Nanobody mutations at a helical face of an acyl carrier protein

This site on an acyl carrier protein from Sporadotrichida poses a problem of mixed chemistry. Acidic and basic side chains share a helix with hydrophobic ones, so a binder must accommodate both signs of charge while covering nonpolar surface. All structures and binding effects described here are computational estimates that experiments have yet to confirm.

Target sequence: MVRHDGEYYADPMNVSERFIRLVALHDNVKDPSAVTLKSSFDQLHLNSLDISEILLAAEREFDLEISDDDCESFHSVNDVVEFLVRNFHTK

Starting nanobody: QVQLVESGGGLVQSGDSLRLSCTASGRPVSSYLVGWYRQAPGKRRELVADIASDGDISYADSVKGRFTISRDNTKDTVYLQMNSLKPEDTAVYYCNALNSEIGGFYWGKGTQVTVSS

Predicted complex (target, then binder):
């Protein structure tokens, strides 16, 4: 857990690991070992339903809400991790 | 390549304890997000507990207060201490390791835990 003045932010490595695991566990990811921060959802052949399922799992994992506008902005694994690091203040 | 070997499973009675071990070979166990999962017959695999590379720990609600995950880096082993076991805990328990920096997603072969009433 990374401390910032007056707030606690999640450690970026911890967030990366946990989100990449959610992607790697998804049924439609063909090569779980290849998933990294640089992976795009297109490269992983994930459609909008797949991405929605992954993001719902992330909301549960990180106990936060992701708006529809934010969901539409995510194109890569790193896009989501940056959002999560910024918005996940505890755990 | 990393290999994960689980051990410590067995047949026990309700209320008993067991300790599972997951030993990693290859890279240090501390370089992975390590999780214990379980799968009962006819059910989906579910996360039980995990320990991140930085040591941060989380638990599924169904096991909070009964199970404890820990890591011994000198033995490259992650443990799951399971106390107050219930028949509902009956499952094959799997160890999983993920390295987010270079990729890598590995499963062990599993160890059976059976809790009789």
């Amino acid at each position: 857990m990374v401390r910032h003045d007056g707030e606690y932010y999640a450690d970026p490595m911890n967030v990366s690991e946990r989100f990449i695991r959610l992607v790697a566990l998804h049924d439609n990811v063909k090569d779980p070992s290849a998933v990294t921060l640089k992976s795009s959802f297109d490269q992983l052949h994930l459609n909008s339903l797949d991405i929605s399922e992954i993001l719902l799992a992330a909301e549960r994992e990180f106990d936060l809400e992701i708006s529809d506008d934010d969901c539409e902005s995510f194109h890569s694994v790193n896009d989501v991790v940056e959002f999560l690091v910024r918005n996940f203040h505890t755990k | 390549q990393v290999q994960l070997v689980e051990s410590g499973g067995g047949l026990v009675q309700s209320g008993d304890s067991l300790r599972l071990s997951c030993t990693a070979s290859g890279r240090p166990v501390s370089s992975y997000l390590v999780g214990w999962y379980r799968q009962a017959p006819g059910k989906r695999r579910e996360l039980v507990a995990d320990i991140a590379s930085d040591g941060d720990i989380s638990y599924a609600d169904s096991v909070k207060g009964r199970f404890t995950i820990s890591r011994d880096n000198t033995k490259d082993t992650v443990y799951l201490q399971m106390n107050s076991l219930k028949p509902e805990d009956t499952a094959v328990y799997y160890c999983n390791a993920l390295n987010s920096e270079i990729g890598g997603f590995y499963w062990g072969k599993g160890t059976q835990v059976t809790v009789s009433s």

Residues are numbered sequentially along each chain, without an antibody numbering scheme. Each design mutates the nanobody and is compared with the incumbent, the best design so far, initially the starting sequence.

1. D50->N, in CDR2, is predicted to weaken binding greatly. The aspartate forms salt bridges with target R18 and R21, despite lying near the acidic E61. Asparagine has a similar shape but no charge, and the variant has no reliable pose, suggesting that the arginine pairing outweighs any repulsion.

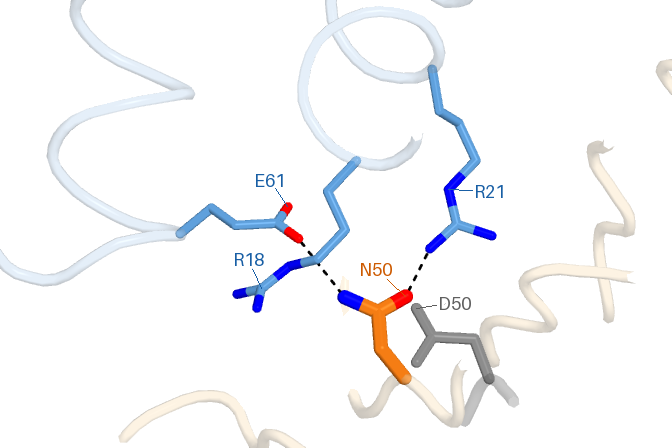
D50->N beside target R18, R21 and E61, with the old side chain gray, the new one orange and target residues blue. Throughout, dashed lines are the polar contacts of just the one model drawn; the text counts only contacts that most of the models share.

2. G35->Q, in CDR1, is strongly disfavored by the calculation. The glycine only grazes target R21, and no dependable complex emerges with glutamine. A long side chain may crowd the space beside that arginine.

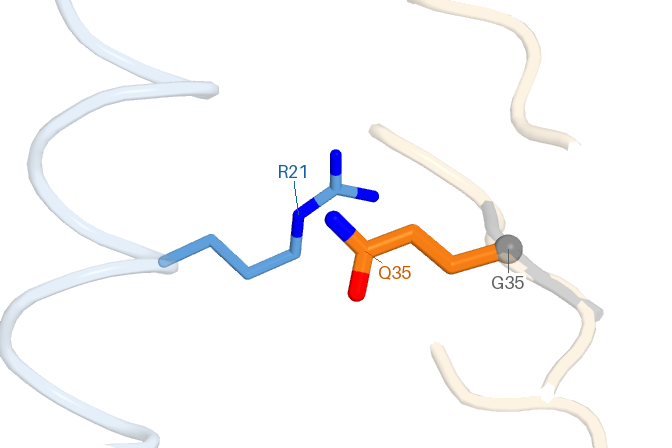
G35->Q near target R21, with the variant overlaid on the earlier pose.

3. With L33->Q, also in CDR1, predicted affinity is much lower. The leucine rests against target E17, R18 and R21, whose charged tips sit on nonpolar stems. A polar amide probably covers those stems poorly, although the variant's placement is too uncertain to tell.

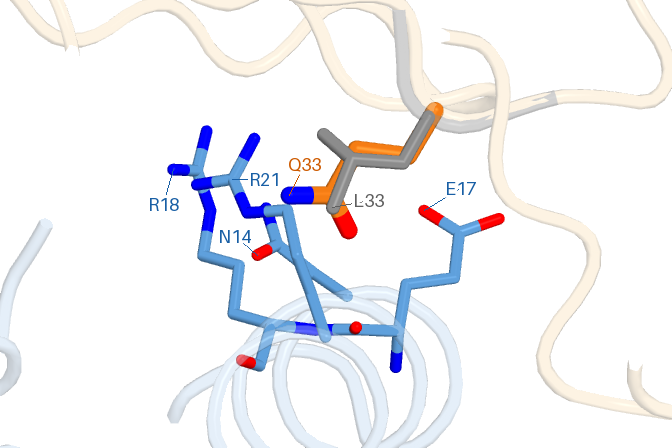
L33->Q overlaid on the earlier pose, with target N14, E17, R18 and R21.

4. G104->L, in CDR3, brings a large predicted loss. The glycine makes a backbone-to-backbone hydrogen bond with target S33, whereas the leucine variant cannot be placed reliably. Such close approach may require glycine's small size or conformational freedom.

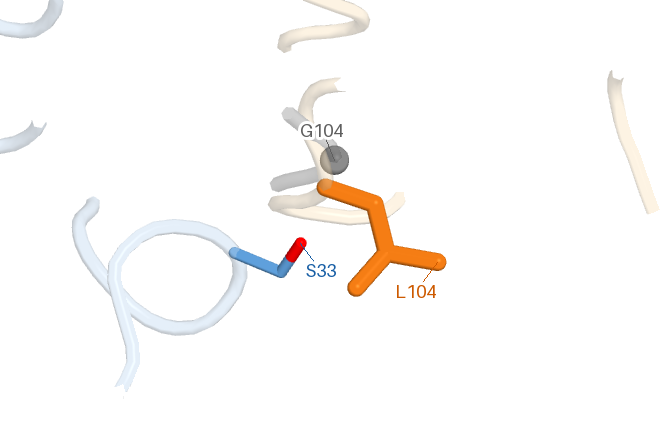
G104->L beside target S33, superimposed on the earlier pose.

5. E101->D, in CDR3, is predicted to impair binding severely. The glutamate lies against target M13. Aspartate keeps the charge but is one methylene shorter and yields no credible pose, so reach may matter here.

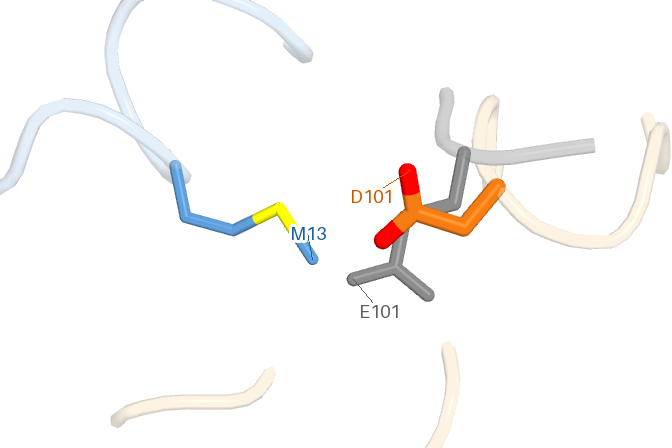
E101->D next to target M13.

6. For D50->E, predicted affinity is far lower. Glutamate retains the charge that pairs with target R18 and R21, yet no convincing binding mode results. Together with the asparagine variant, this suggests that both the charge and its exact placement matter.

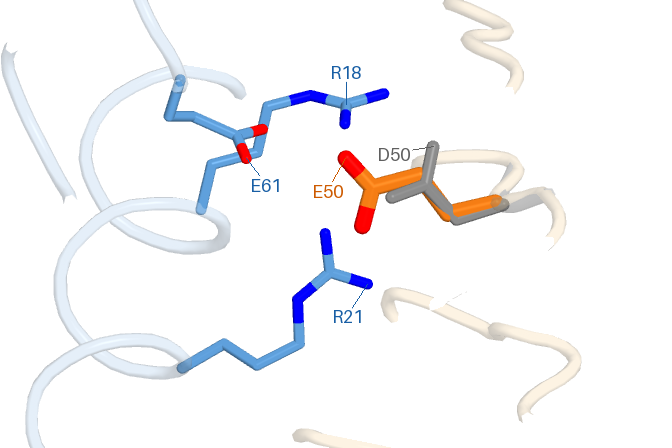
D50->E laid onto the earlier pose, with target R18, R21 and E61.

7. The calculation heavily disfavors F105->P, in CDR3. Phenylalanine covers target A24, L25, P32 and S33, and its backbone hydrogen-bonds to S33. Proline removes the aromatic surface and constrains the backbone, either of which could explain why the complex is left poorly defined.

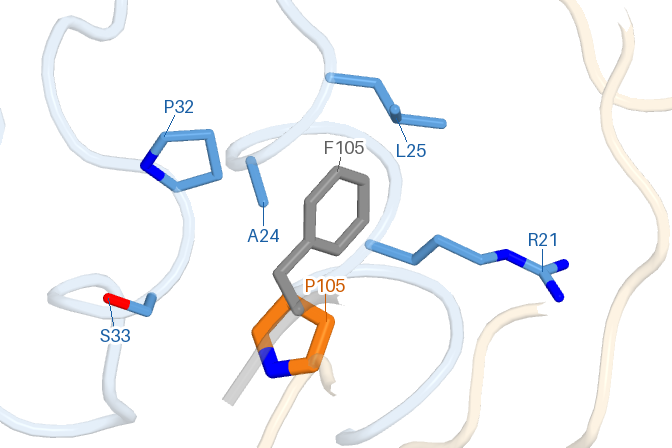
F105->P with target R21, A24, L25, P32 and S33.

8. D54->S, in CDR2, is predicted to strengthen binding. The aspartate sits near target D11, while neutral serine only brushes it, plausibly relieving repulsion. The predicted gain comes even though binder D56 loses its salt bridge to target R18 and now lies near D11 itself. This design becomes the incumbent.

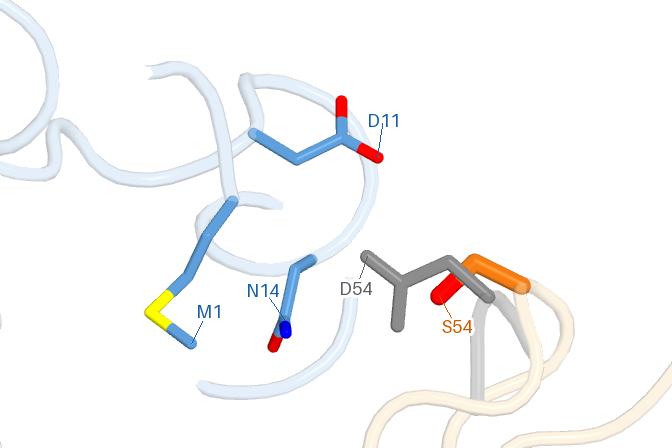
D54->S near target M1, D11 and N14.

9. F105->I gives a large predicted loss. Isoleucine still meets target L25, P32 and S33, but gives up A24 and the backbone hydrogen bond. The pose shifts, and target E17 loses a hydrogen bond from binder S53 and packing from binder S100. Hydrophobicity alone seems insufficient, and the broad ring may help orient the whole nanobody.

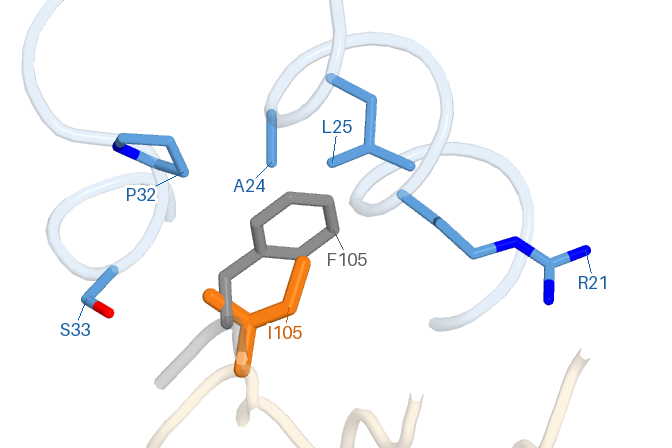
F105->I with target R21, A24, L25, P32 and S33.

10. G104->S is predicted to weaken binding sharply. No trustworthy pose remains to show the backbone hydrogen bond with target S33. Since small, polar serine fares poorly just as leucine does, the position probably needs glycine itself.

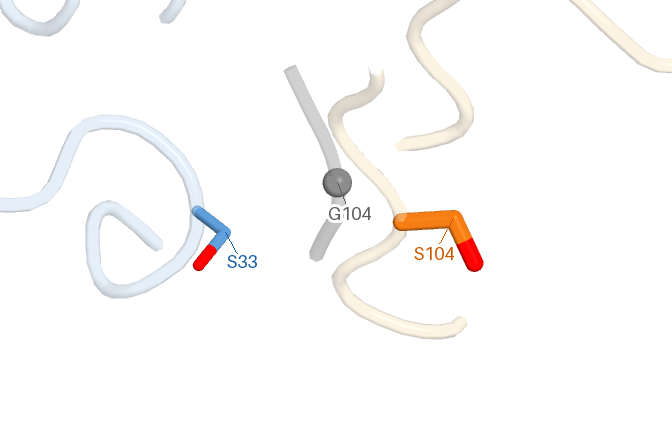
G104->S beside target S33.

11. Predicted affinity is much lower with F105->Q. A flexible polar side chain replaces the ring over target A24, L25 and P32, and the binding mode becomes uncertain. All the substitutions here are consistent with a need for a broad, flat, nonpolar surface.

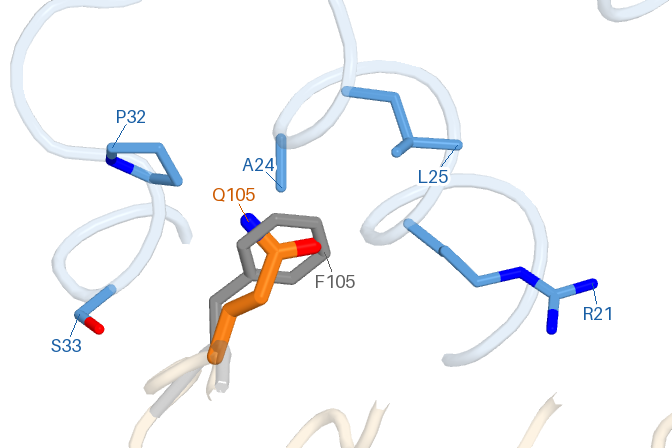
F105->Q overlaid on the earlier pose, with target R21, A24, L25, P32 and S33.

12. I102->E, in CDR3, is favored by the calculation. Neither side chain touches the target consistently. Binder D56 no longer registers as close to target D11, but that remote change is a weak explanation, and the cause remains unclear. The new incumbent carries D54->S/I102->E.

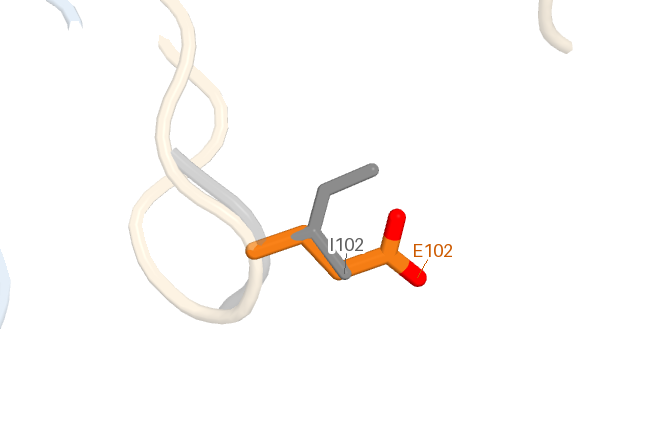
I102->E, with no target residue near enough to be drawn.

13. E101->K is predicted to impair binding greatly. The glutamate's packing on target M13 disappears, lysine finds no lasting partner, and the pose moves. Given the aspartate result, neither length nor negative charge appears sufficient alone.

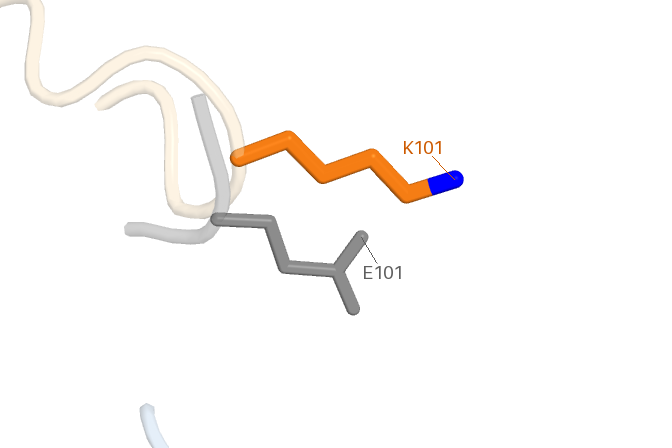
E101->K with the old binder laid onto the new pose, where no target residue is near enough to be drawn.

14. S100->A, in CDR3, yields a predicted gain. Serine packs against target E17, while alanine keeps that contact, adds S16 and forms a backbone-to-backbone hydrogen bond with L37 in a target loop. Removing the hydroxyl may let CDR3 settle closer. The incumbent now carries D54->S/S100->A/I102->E.

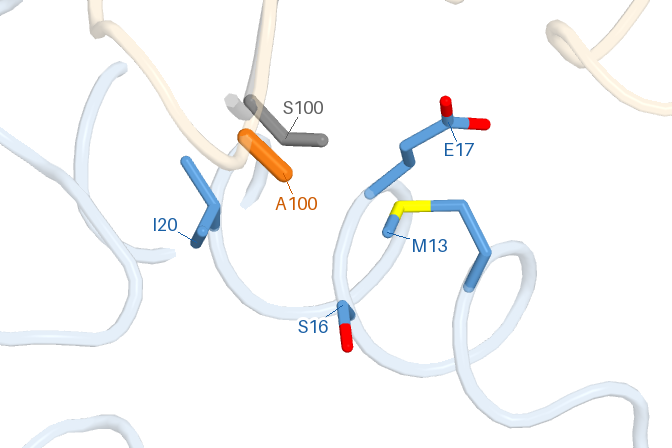
S100->A among target M13, S16, E17 and I20.

15. D56->S, in CDR2, leaves predicted affinity essentially unchanged. In the incumbent the aspartate is again near target D11, whereas serine makes only glancing contact with target Y8, N14 and R18. Any repulsion removed is apparently minor or offset, and the mutation is not kept.

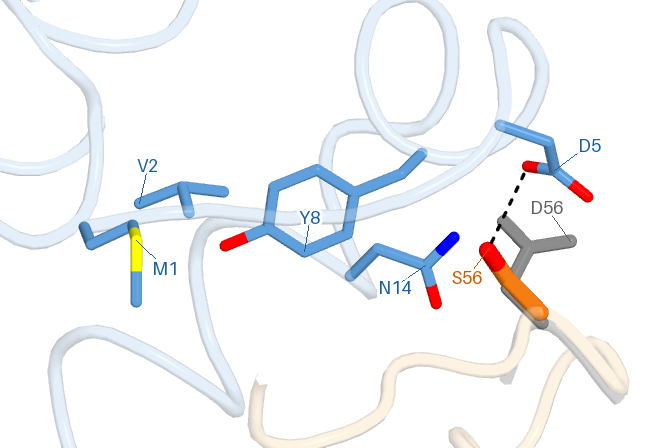
D56->S with target M1, V2, D5, Y8 and N14.

16. A100->M is strongly disfavored by the calculation. Methionine keeps target S16 and E17 and also reaches M13 and I20, but the backbone bond to target L37 is lost, as is the packing of binder E101 on M13. The added bulk probably displaces the loop, costing more than the extra contact returns.

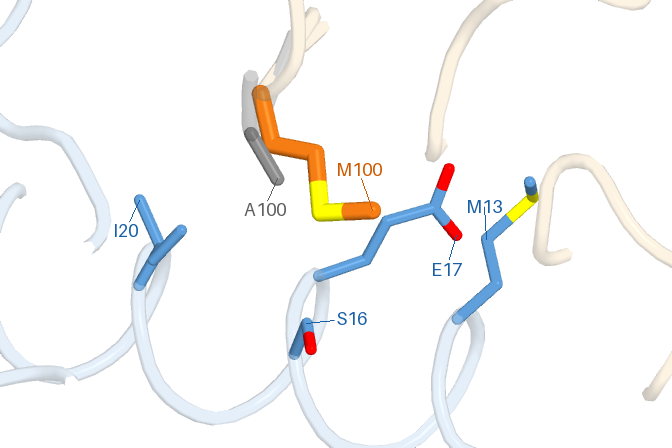
A100->M among target M13, S16, E17 and I20.

The best design overall is D54->S/S100->A/I102->E, with a confidently modelled interface and much higher predicted affinity than the starting nanobody.

Final nanobody: QVQLVESGGGLVQSGDSLRLSCTASGRPVSSYLVGWYRQAPGKRRELVADIASSGDISYADSVKGRFTISRDNTKDTVYLQMNSLKPEDTAVYYCNALNAEEGGFYWGKGTQVTVSS

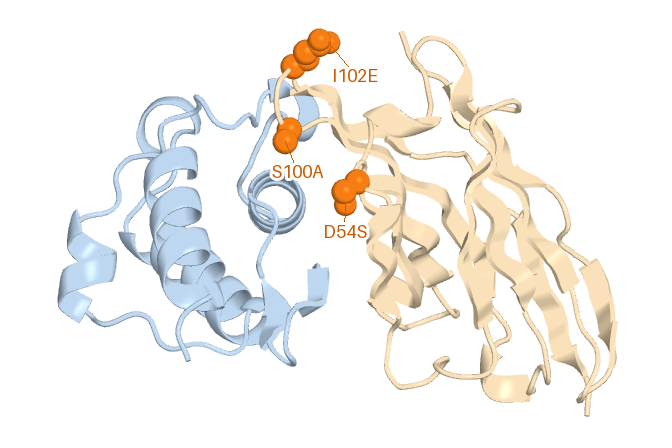
The final complex, with the target pale blue, the binder pale orange and side chains that differ from the start as orange spheres.

Along the target's charged helix, the predictions favor a short acidic side chain at binder position 50, paired with R21 in the final model, and leucine at 33 against the stems of E17, R18 and R21. Binder S53 hydrogen-bonds to E17 and binder L98 packs on E17 and R21, although neither is varied here. Glycine is preferred to glutamine at 35.

In CDR3, they favor phenylalanine at 105 over target A24, L25 and P32, glycine at 104 for backbone pairing with target S33, and glutamate at 101 against target M13. Position 100 is best small and nonpolar, with its backbone reaching target L37. At the margins, neutral serine is favored at 54 near target D11 and glutamate at 102 for reasons unknown, while 56 accepts aspartate or serine.

The changes to avoid, on these predictions, are added bulk at 35, 100 or 104, a polar replacement at 33, loss of the ring at 105, and altered length or charge at 50 or 101.